Student: The target is an Xcc1710-like domain-containing protein from Betaproteobacteria.

Target sequence: MKLHEQRVAHLNTVTGYGPGYIEINGARHAGNLIVVAAAVQSWAVAGFESLQRQDFDPVLSHEPEVVLLGTGLRHRLVHPALTASLARAGVALEAMDTRAACRTYNILVSDGRRVAGALLQEVAGS

Starting nanobody: QVQLQESGGGLVQPGGSLRLSCAASGSTDSIIGMGWYRQVPGKERELVATILRSGNTLFADSARGRFTISRGNAKNTVYLQMNNLKPEDTAVYYCWSITVEDFSEKTWGQGTQVTVSS

This is the structural model for those sequences.
Amino acid sequence: MKLHEQRVAHLNTVTGYGPGYIEINGARHAGNLIVVAAAVQSWAVAGFESLQRQDFDPVLSHEPEVVLLGTGLRHRLVHPALTASLARAGVALEAMDTRAACRTYNILVSDGRRVAGALLQEVAGS
Amino acid sequence: QVQLQESGGGLVQPGGSLRLSCAASGSTDSIIGMGWYRQVPGKERELVATILRSGNTLFADSARGRFTISRGNAKNTVYLQMNNLKPEDTAVYYCWSITVEDFSEKTWGQGTQVTVSS
């Protein structure tokens, strides 16, 4: 499925997604991703269940106001200790399913917020 | 579908305060975020504040420090507390929401007028 294609100059936006990929500015990206206005990066994490505070260091290097954690096909609850450790670093974490994270990212980045998408991808489980 | 109803607008003197309310109804379980935009006559709508499902908030620079956004106990009502109001805050304030189910657009309320003048 594709999001509405937006030609916003110099701004990474999610333009679509499907099984195993997220499309950023028309280009398909497989695997877990970090997306910010100025950069798209692979996110080298094993998966949701193994997430640790240091996995967010490459995300936090972009100095976001908020990190949108896409937890895959469904919203999954983050361990409170992880949320608390990010808050101590001055960074809000908002977890939601990955498609919701893509939509929320697009709205916030288009409104000029410093938002980072930390997006886990999951193939269909059934 | 989500429907949004704003209230709390009015006339206030510079330096005064107002509290805007937005009540959501309908399919409210799907709401990811709610917030406020404003529109000065002749200009495009601009972001004021956002509150996300977990309570995280974001503010435009013009609102930071003077405005706060909060959610009521039932989580279907959002409040914008506006303090130290200035004439440049005069605008129509629109509530908006995002849901998990539809990419196509923000849902908007009808707007409430805030006028700051002596």
């Amino acid at each position: 499925m594709k999001l509405h294609e937006q030609r916003v100059a110099h701004l990474n936006t999610v333009t679509g997604y499907g099984p195993g990929y997220i499309e950023i500015n028309g280009a398909r990206h497989a695997g877990n991703l970090i997306v910010v206005a100025a950069a798209v990066q692979s996110w080298a994490v094993a998966g949701f269940e193994s997430l640790q505070r240091q996995d967010f260091d490459p995300v936090l290097s972009h100095e976001p106001e908020v990190v949108l954690l896409g937890t895959g096909l469904r919203h999954r609850l983050v361990h409170p200790a992880l949320t608390a450790s990010l808050a101590r670093a001055g960074v809000a974490l908002e977890a939601m399913d990955t498609r919701a994270a893509c939509r929320t990212y697009n709205i916030l980045v288009s409104d000029g917020r410093r938002v980072a998408g930390a997006l886990l991808q999951e193939v269909a489980g059934s | 579908q989500v429907q949004l109803q704003e209230s709390g607008g009015g006339l206030v003197q510079p330096g005064g305060s107002l509290r805007l309310s937005c009540a959501a109804s309908g399919s409210t379980d799907s709401i990811i975020g709610m917030g406020w935009y404003r529109q000065v006559p002749g200009k495009e709508r601009e972001l004021v504040a956002t509150i996300l499902r977990s309570g995280n908030t974001l503010f435009a620079d013009s609102a930071r420090g003077r405005f706060t956004i909060s959610r009521g106990n039932a989580k279907n009502t959002v409040y914008l507390q506006m303090n130290n109001l200035k004439p440049e805050d005069t605008a129509v304030y629109y509530c908006w929401s995002i849901t998990v189910e539809d990419f196509s657009e923000k849902t908007w309320g009808q707007g409430t007028q805030v006028t700051v003048s002596s």

Tutor: All the structures and binding outcomes we discuss are computed by a model, and none is measured.

Student: Numbering each chain sequentially, what does the nanobody mutation N56S do?

Tutor: It is predicted to be deleterious. Asn56, in CDR2, rests against the target's Ala92 and hydrogen-bonds to Glu94 and the backbone of Leu93, all on one strand. With serine, the model cannot place the nanobody confidently. Serine is polar too, but probably too short to bridge those partners.

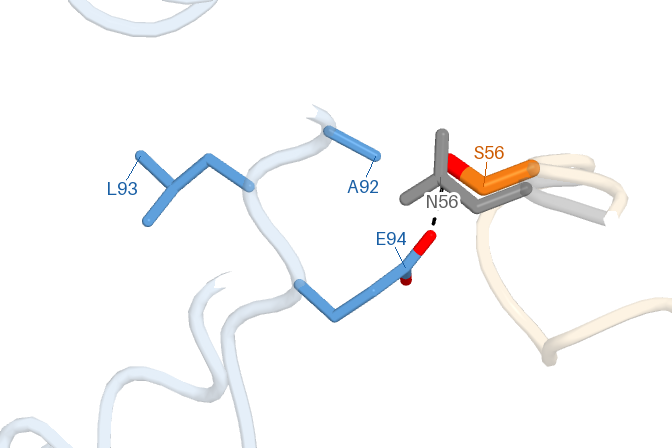
N56S beside target Ala92, Leu93 and Glu94, with the old side chain gray, the new one orange and target residues blue. Here and below, any dashes link polar atoms that lie close in one sampled model; the text goes by what most predictions agree on, which may be fewer bonds.

Student: And N56I, at the same position?

Tutor: This variant is predicted to bind worse, again without a reliable pose. Isoleucine has roughly asparagine's size, but its side chain cannot hydrogen-bond. Together, the two rounds suggest that this spot needs both reach and polarity.

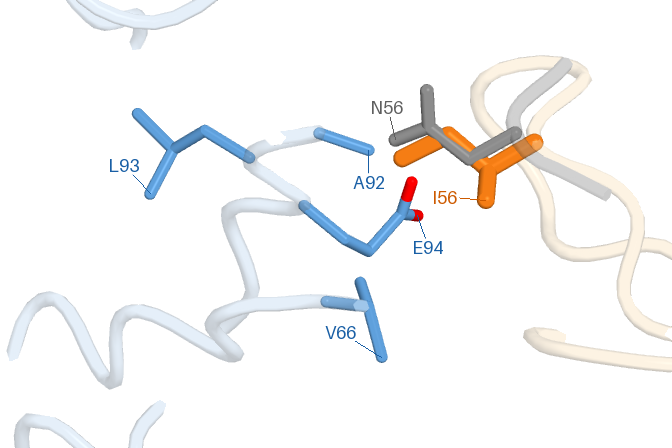
N56I with target Val66, Ala92, Leu93 and Glu94.

Student: What about S54P, also in CDR2?

Tutor: It is predicted to destabilize the complex severely. Ser54 hydrogen-bonds to the target's Glu94 through both its backbone and its side chain. Proline has no hydroxyl or backbone NH, and it constrains the loop. Any of these could explain why no trustworthy pose emerges.

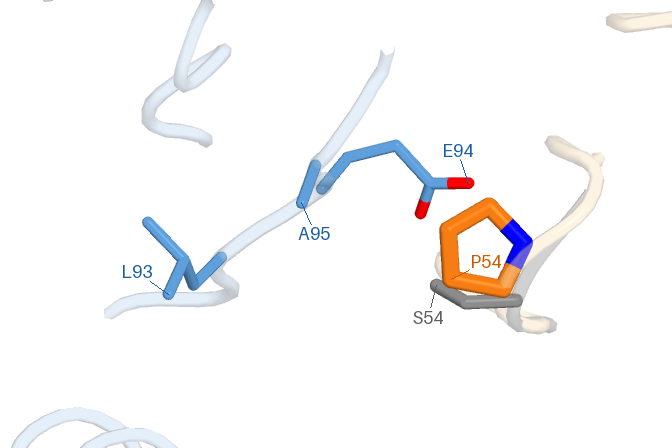
S54P laid onto the earlier design's pose, with target Leu93, Glu94 and Ala95.

Student: How does L58I fare?

Tutor: It is inferior by the score. Leu58, in CDR2, nestles against the target's Glu65, Val66 and Leu108. Isoleucine keeps Leu108 and picks up Arg113, but loses Glu65 and Val66. The two residues are isomers, so shape seems to matter: branching next to the backbone may fit this patch less well.

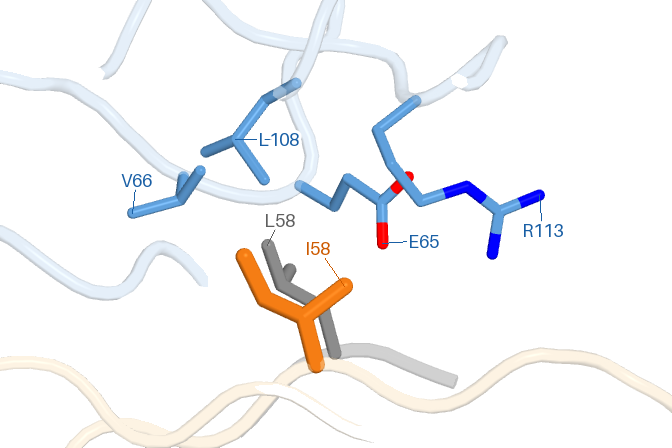
L58I among target Glu65, Val66, Leu108 and Arg113.

Student: What happens with F103I, in CDR3?

Tutor: The mutation is predicted to diminish binding. The nanobody's Phe103 lies against the target's Tyr17, whereas isoleucine finds no lasting contact. The shorter, branched side chain presumably cannot reach the same surface.

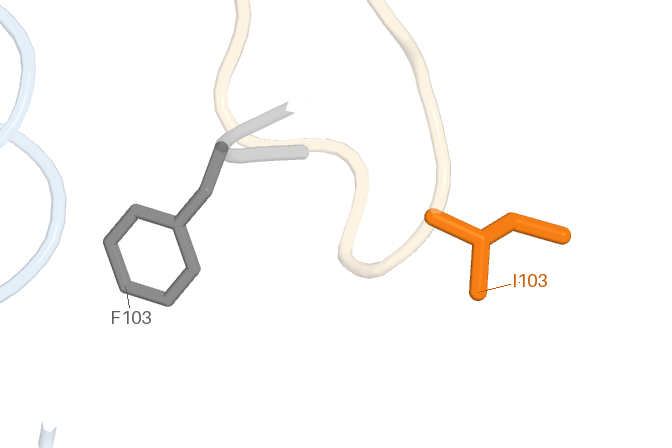
F103I, with the old binder laid onto the new pose and no target residue near enough to draw.

Student: What does L58V give?

Tutor: It is predicted to be deleterious, and the binding position becomes uncertain. Valine branches early, like isoleucine, and is smaller still. It probably cannot cover the target's Glu65, Val66 and Leu108 as leucine does.

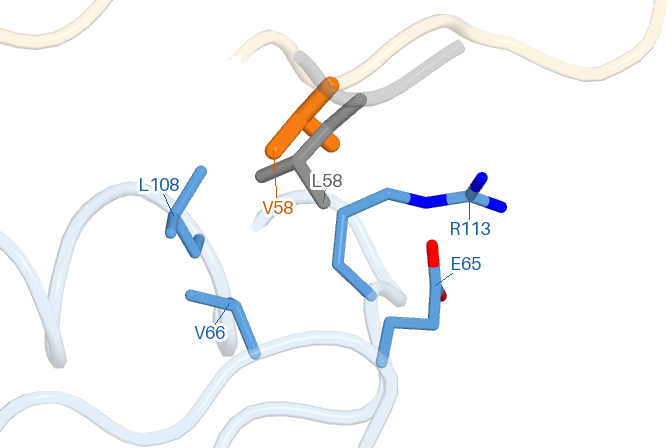
L58V with target Glu65, Val66, Leu108 and Arg113.

Student: How about G55K, in CDR2?

Tutor: The lysine variant is predicted to bind worse. Gly55 only grazes the target's Glu94, and the variant has no dependable pose, so contacts say little about the cause. Glycine permits backbone angles that other residues resist, which may help position its neighbors Ser54 and Asn56.

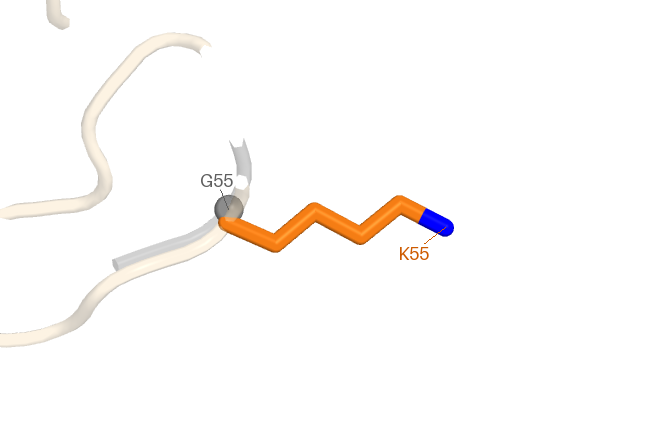
G55K, with no target residue near enough to draw.

Student: What does I32L do in CDR1?

Tutor: It is predicted to be beneficial, and becomes the baseline. Ile32 touches the target's Met96 and Ala100, while leucine touches only Ala100, on a helix. The contacts do not explain the gain, though leucine's shape may sit more comfortably there.

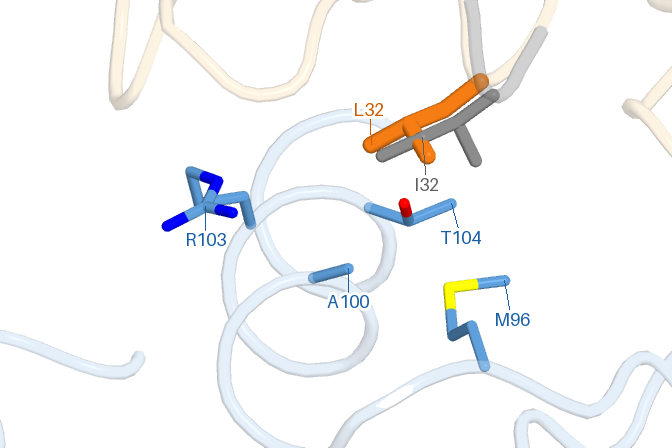
I32L near target Met96, Ala100, Arg103 and Thr104.

Student: With Leu32 in place, what about I98H in CDR3?

Tutor: Histidine is predicted to boost binding, so the baseline is now I32L/I98H. Isoleucine meets only the target's Ile107, and histidine adds Thr104 on the same helix. Elsewhere, the nanobody's Leu58 gains contact with target Arg113, and its Phe103 with target Thr15. A flat, partly polar ring plausibly suits this mix of polar and nonpolar helix residues.

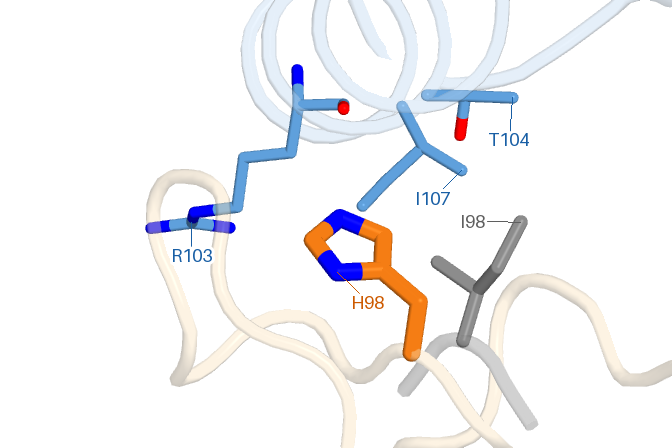
I98H beside target Arg103, Thr104 and Ile107.

Student: And D102T, further along CDR3?

Tutor: It is predicted to stabilize the complex, and joins the baseline. Asp102 hardly meets the target's Arg103, despite their opposite charges. Thr102 hydrogen-bonds to that arginine through its own backbone, although the nanobody's Phe103 loses contact with target Val14. Since the new bond uses the main chain, threonine may help by changing how the loop lies.

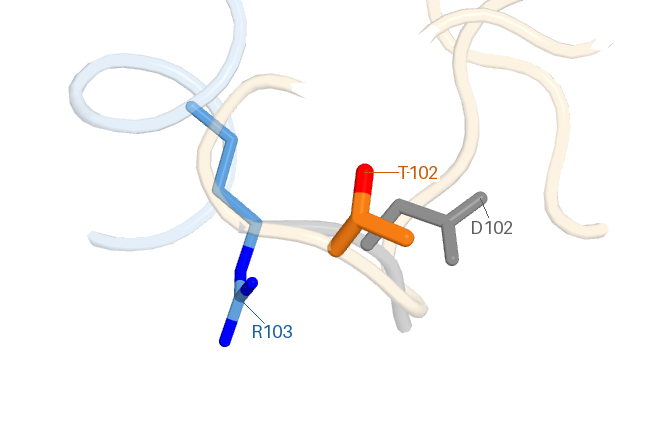
D102T next to target Arg103.

Student: How does L52F, in CDR2, compare with I32L/I98H/D102T?

Tutor: It is far inferior by the score. Leu52 sits against the target's Glu94 and Leu108, and phenylalanine keeps both while adding Thr104. The nanobody's His98 also gains packing and a hydrogen bond with Thr104, and Asn56 leans on Glu94. However, Arg53 and Ser54 lose their backbone hydrogen bonds to Glu94, and Leu58 leaves target Glu65. The ring probably pushes CDR2 out of position, at a cost the added contacts cannot repay.

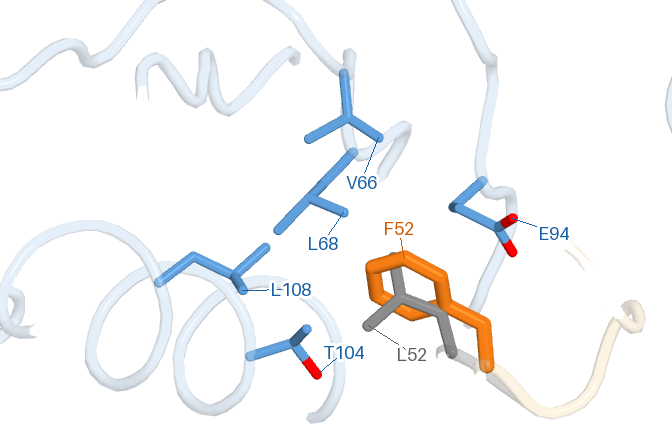
L52F among target Val66, Leu68, Glu94, Thr104 and Leu108.

Student: What is the outcome for F103L?

Tutor: It is predicted to be neutral, so the baseline keeps phenylalanine. By now Phe103 covers the target's Thr15, Gly16, Tyr17 and Arg103, and its backbone hydrogen-bonds to Asn106. Leucine retains just Thr15 and that bond, so the ring's broader packing seems dispensable here. Leucine may fit better than isoleucine, but F103I belongs to a different baseline, which blurs the comparison.

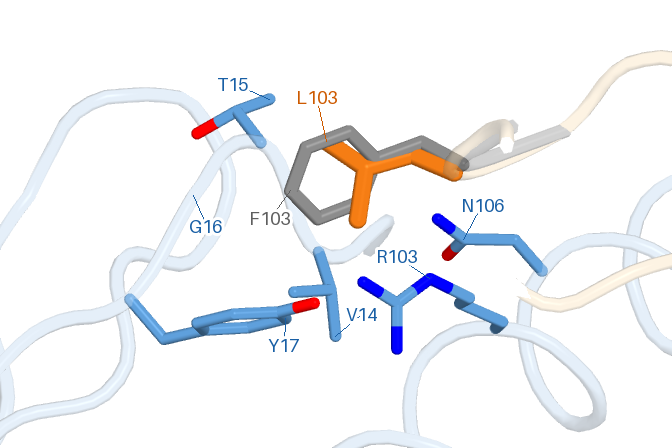
F103L with target Val14, Thr15, Gly16, Tyr17, Arg103 and Asn106.

Student: What if H98I restores the original residue there?

Tutor: That is predicted to diminish binding. In this baseline His98 contacts the target's Arg103 and Ile107, and isoleucine keeps only Ile107. The nanobody's Phe103 regains target Val14 but loses its backbone bond to Asn106. Histidine therefore appears to help seat the rest of CDR3.

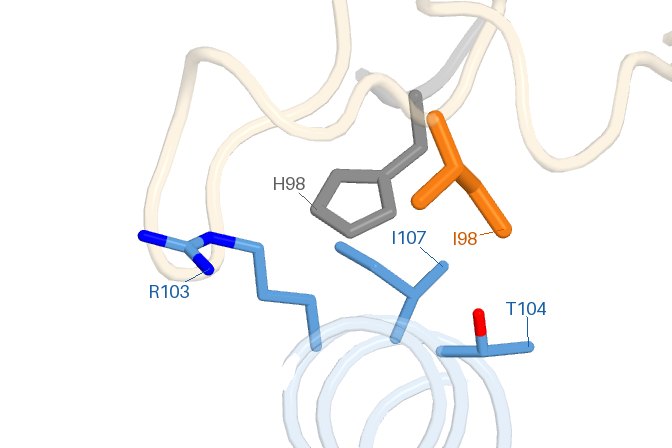
H98I beside target Arg103, Thr104 and Ile107.

Student: And the reversal L32I?

Tutor: It is predicted to be strongly deleterious. Both residues touch the target's Ala100, so contacts again offer no explanation. Still, leucine comes out ahead both with and without the CDR3 mutations, and it stays.

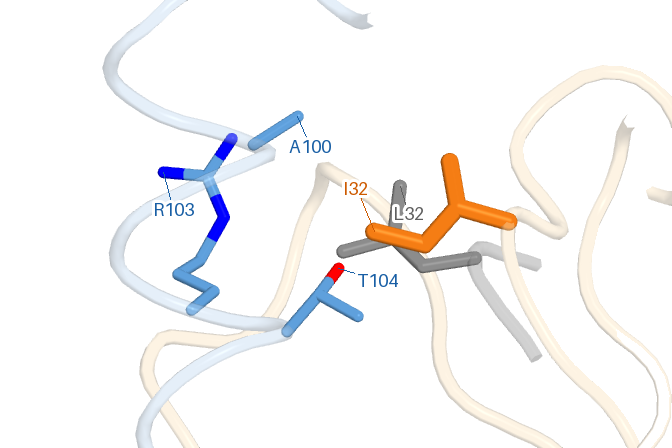
L32I near target Ala100, Arg103 and Thr104.

Student: What does K106H do in CDR3?

Tutor: It is predicted to destabilize the complex. The nanobody's Lys106 lies along the target's Ile107 and forms a salt bridge with Asp111. Histidine keeps the packing but loses the bridge, probably because it is shorter and mostly uncharged at neutral pH. A new contact between the nanobody's Phe103 and target Val14 does not compensate.

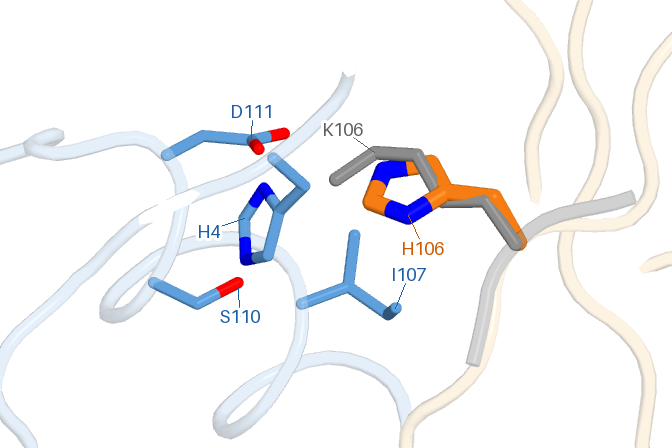
K106H with target His4, Ile107, Ser110 and Asp111.

Student: How does L58V fare on the current baseline?

Tutor: Once again it is predicted to bind worse. Leu58 spans the target's Glu65, Val66, Leu108 and Arg113, while valine reaches only Arg113. The nanobody's His98 also trades its contact with target Arg103 for a hydrogen bond to Thr104. This supports the idea that valine leaves the patch underfilled.

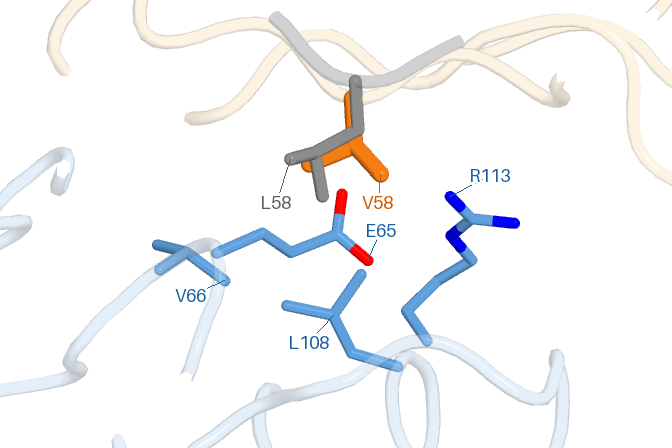
L58V on the current baseline, among target Glu65, Val66, Leu108 and Arg113.

Student: What about L52Y?

Tutor: Tyrosine is predicted to diminish binding sharply, and the baseline stands. In place of leucine's fit against the target's Glu94 and Leu108, the model finds no convincing pose. Phenylalanine fares badly too, so aromatic bulk is a likelier cause than the hydroxyl alone.

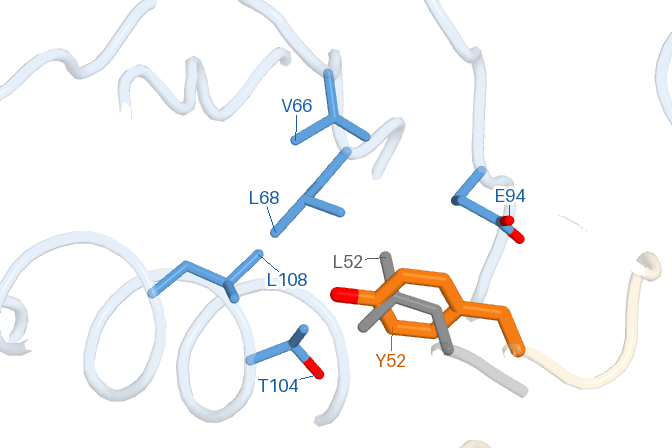
L52Y among target Val66, Leu68, Glu94, Thr104 and Leu108.

Student: Which design is best overall?

Tutor: I32L/I98H/D102T is predicted to bind far better than the starting nanobody, and its interface is modelled with confidence.

Final sequence: QVQLQESGGGLVQPGGSLRLSCAASGSTDSILGMGWYRQVPGKERELVATILRSGNTLFADSARGRFTISRGNAKNTVYLQMNNLKPEDTAVYYCWSHTVETFSEKTWGQGTQVTVSS

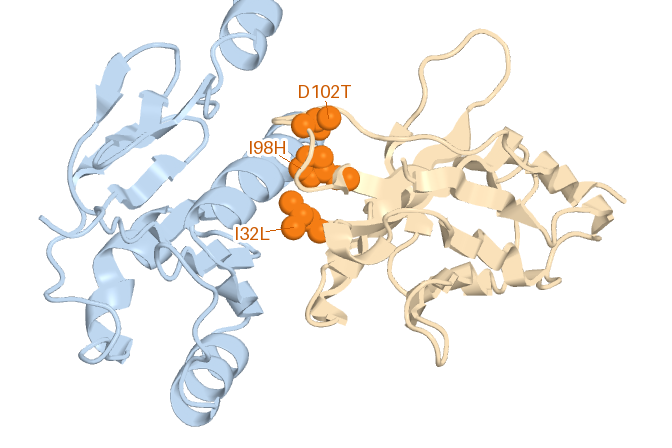
The whole final complex, with the target pale blue, the binder pale orange and side chains that differ from the start as orange spheres.

Student: So what does this target want from a binder?

Tutor: Along the target's strand from Ala92 to Glu94, the predictions favor an undisturbed CDR2, with hydrogen bonds from Ser54, Asn56 and the backbone of Arg53, and with glycine at 55. Around the target's Leu108, they favor leucine at binder positions 52 and 58.

Against the helix from Ala100 to Asp111, they favor Leu32, the partly polar ring of His98, Thr102 with its backbone bonded to target Arg103, and the long, positive Lys106 reaching target Asp111. Binder position 103 accepts phenylalanine or leucine. The nanobody's Tyr37, Leu47, Phe59, Trp96 and Val100 also contact the target, and its Arg64 sits near the like-charged target Arg113, but these positions remain untested.

The predictions argue against aromatic rings at 52, proline at 54, lysine at 55, a shorter or nonpolar side chain at 56, and losing the charge at 106. They also disfavor isoleucine at 32, 58, 98 and probably 103, and valine at 58. At these positions, being hydrophobic seems to count for less than having the shape to fit.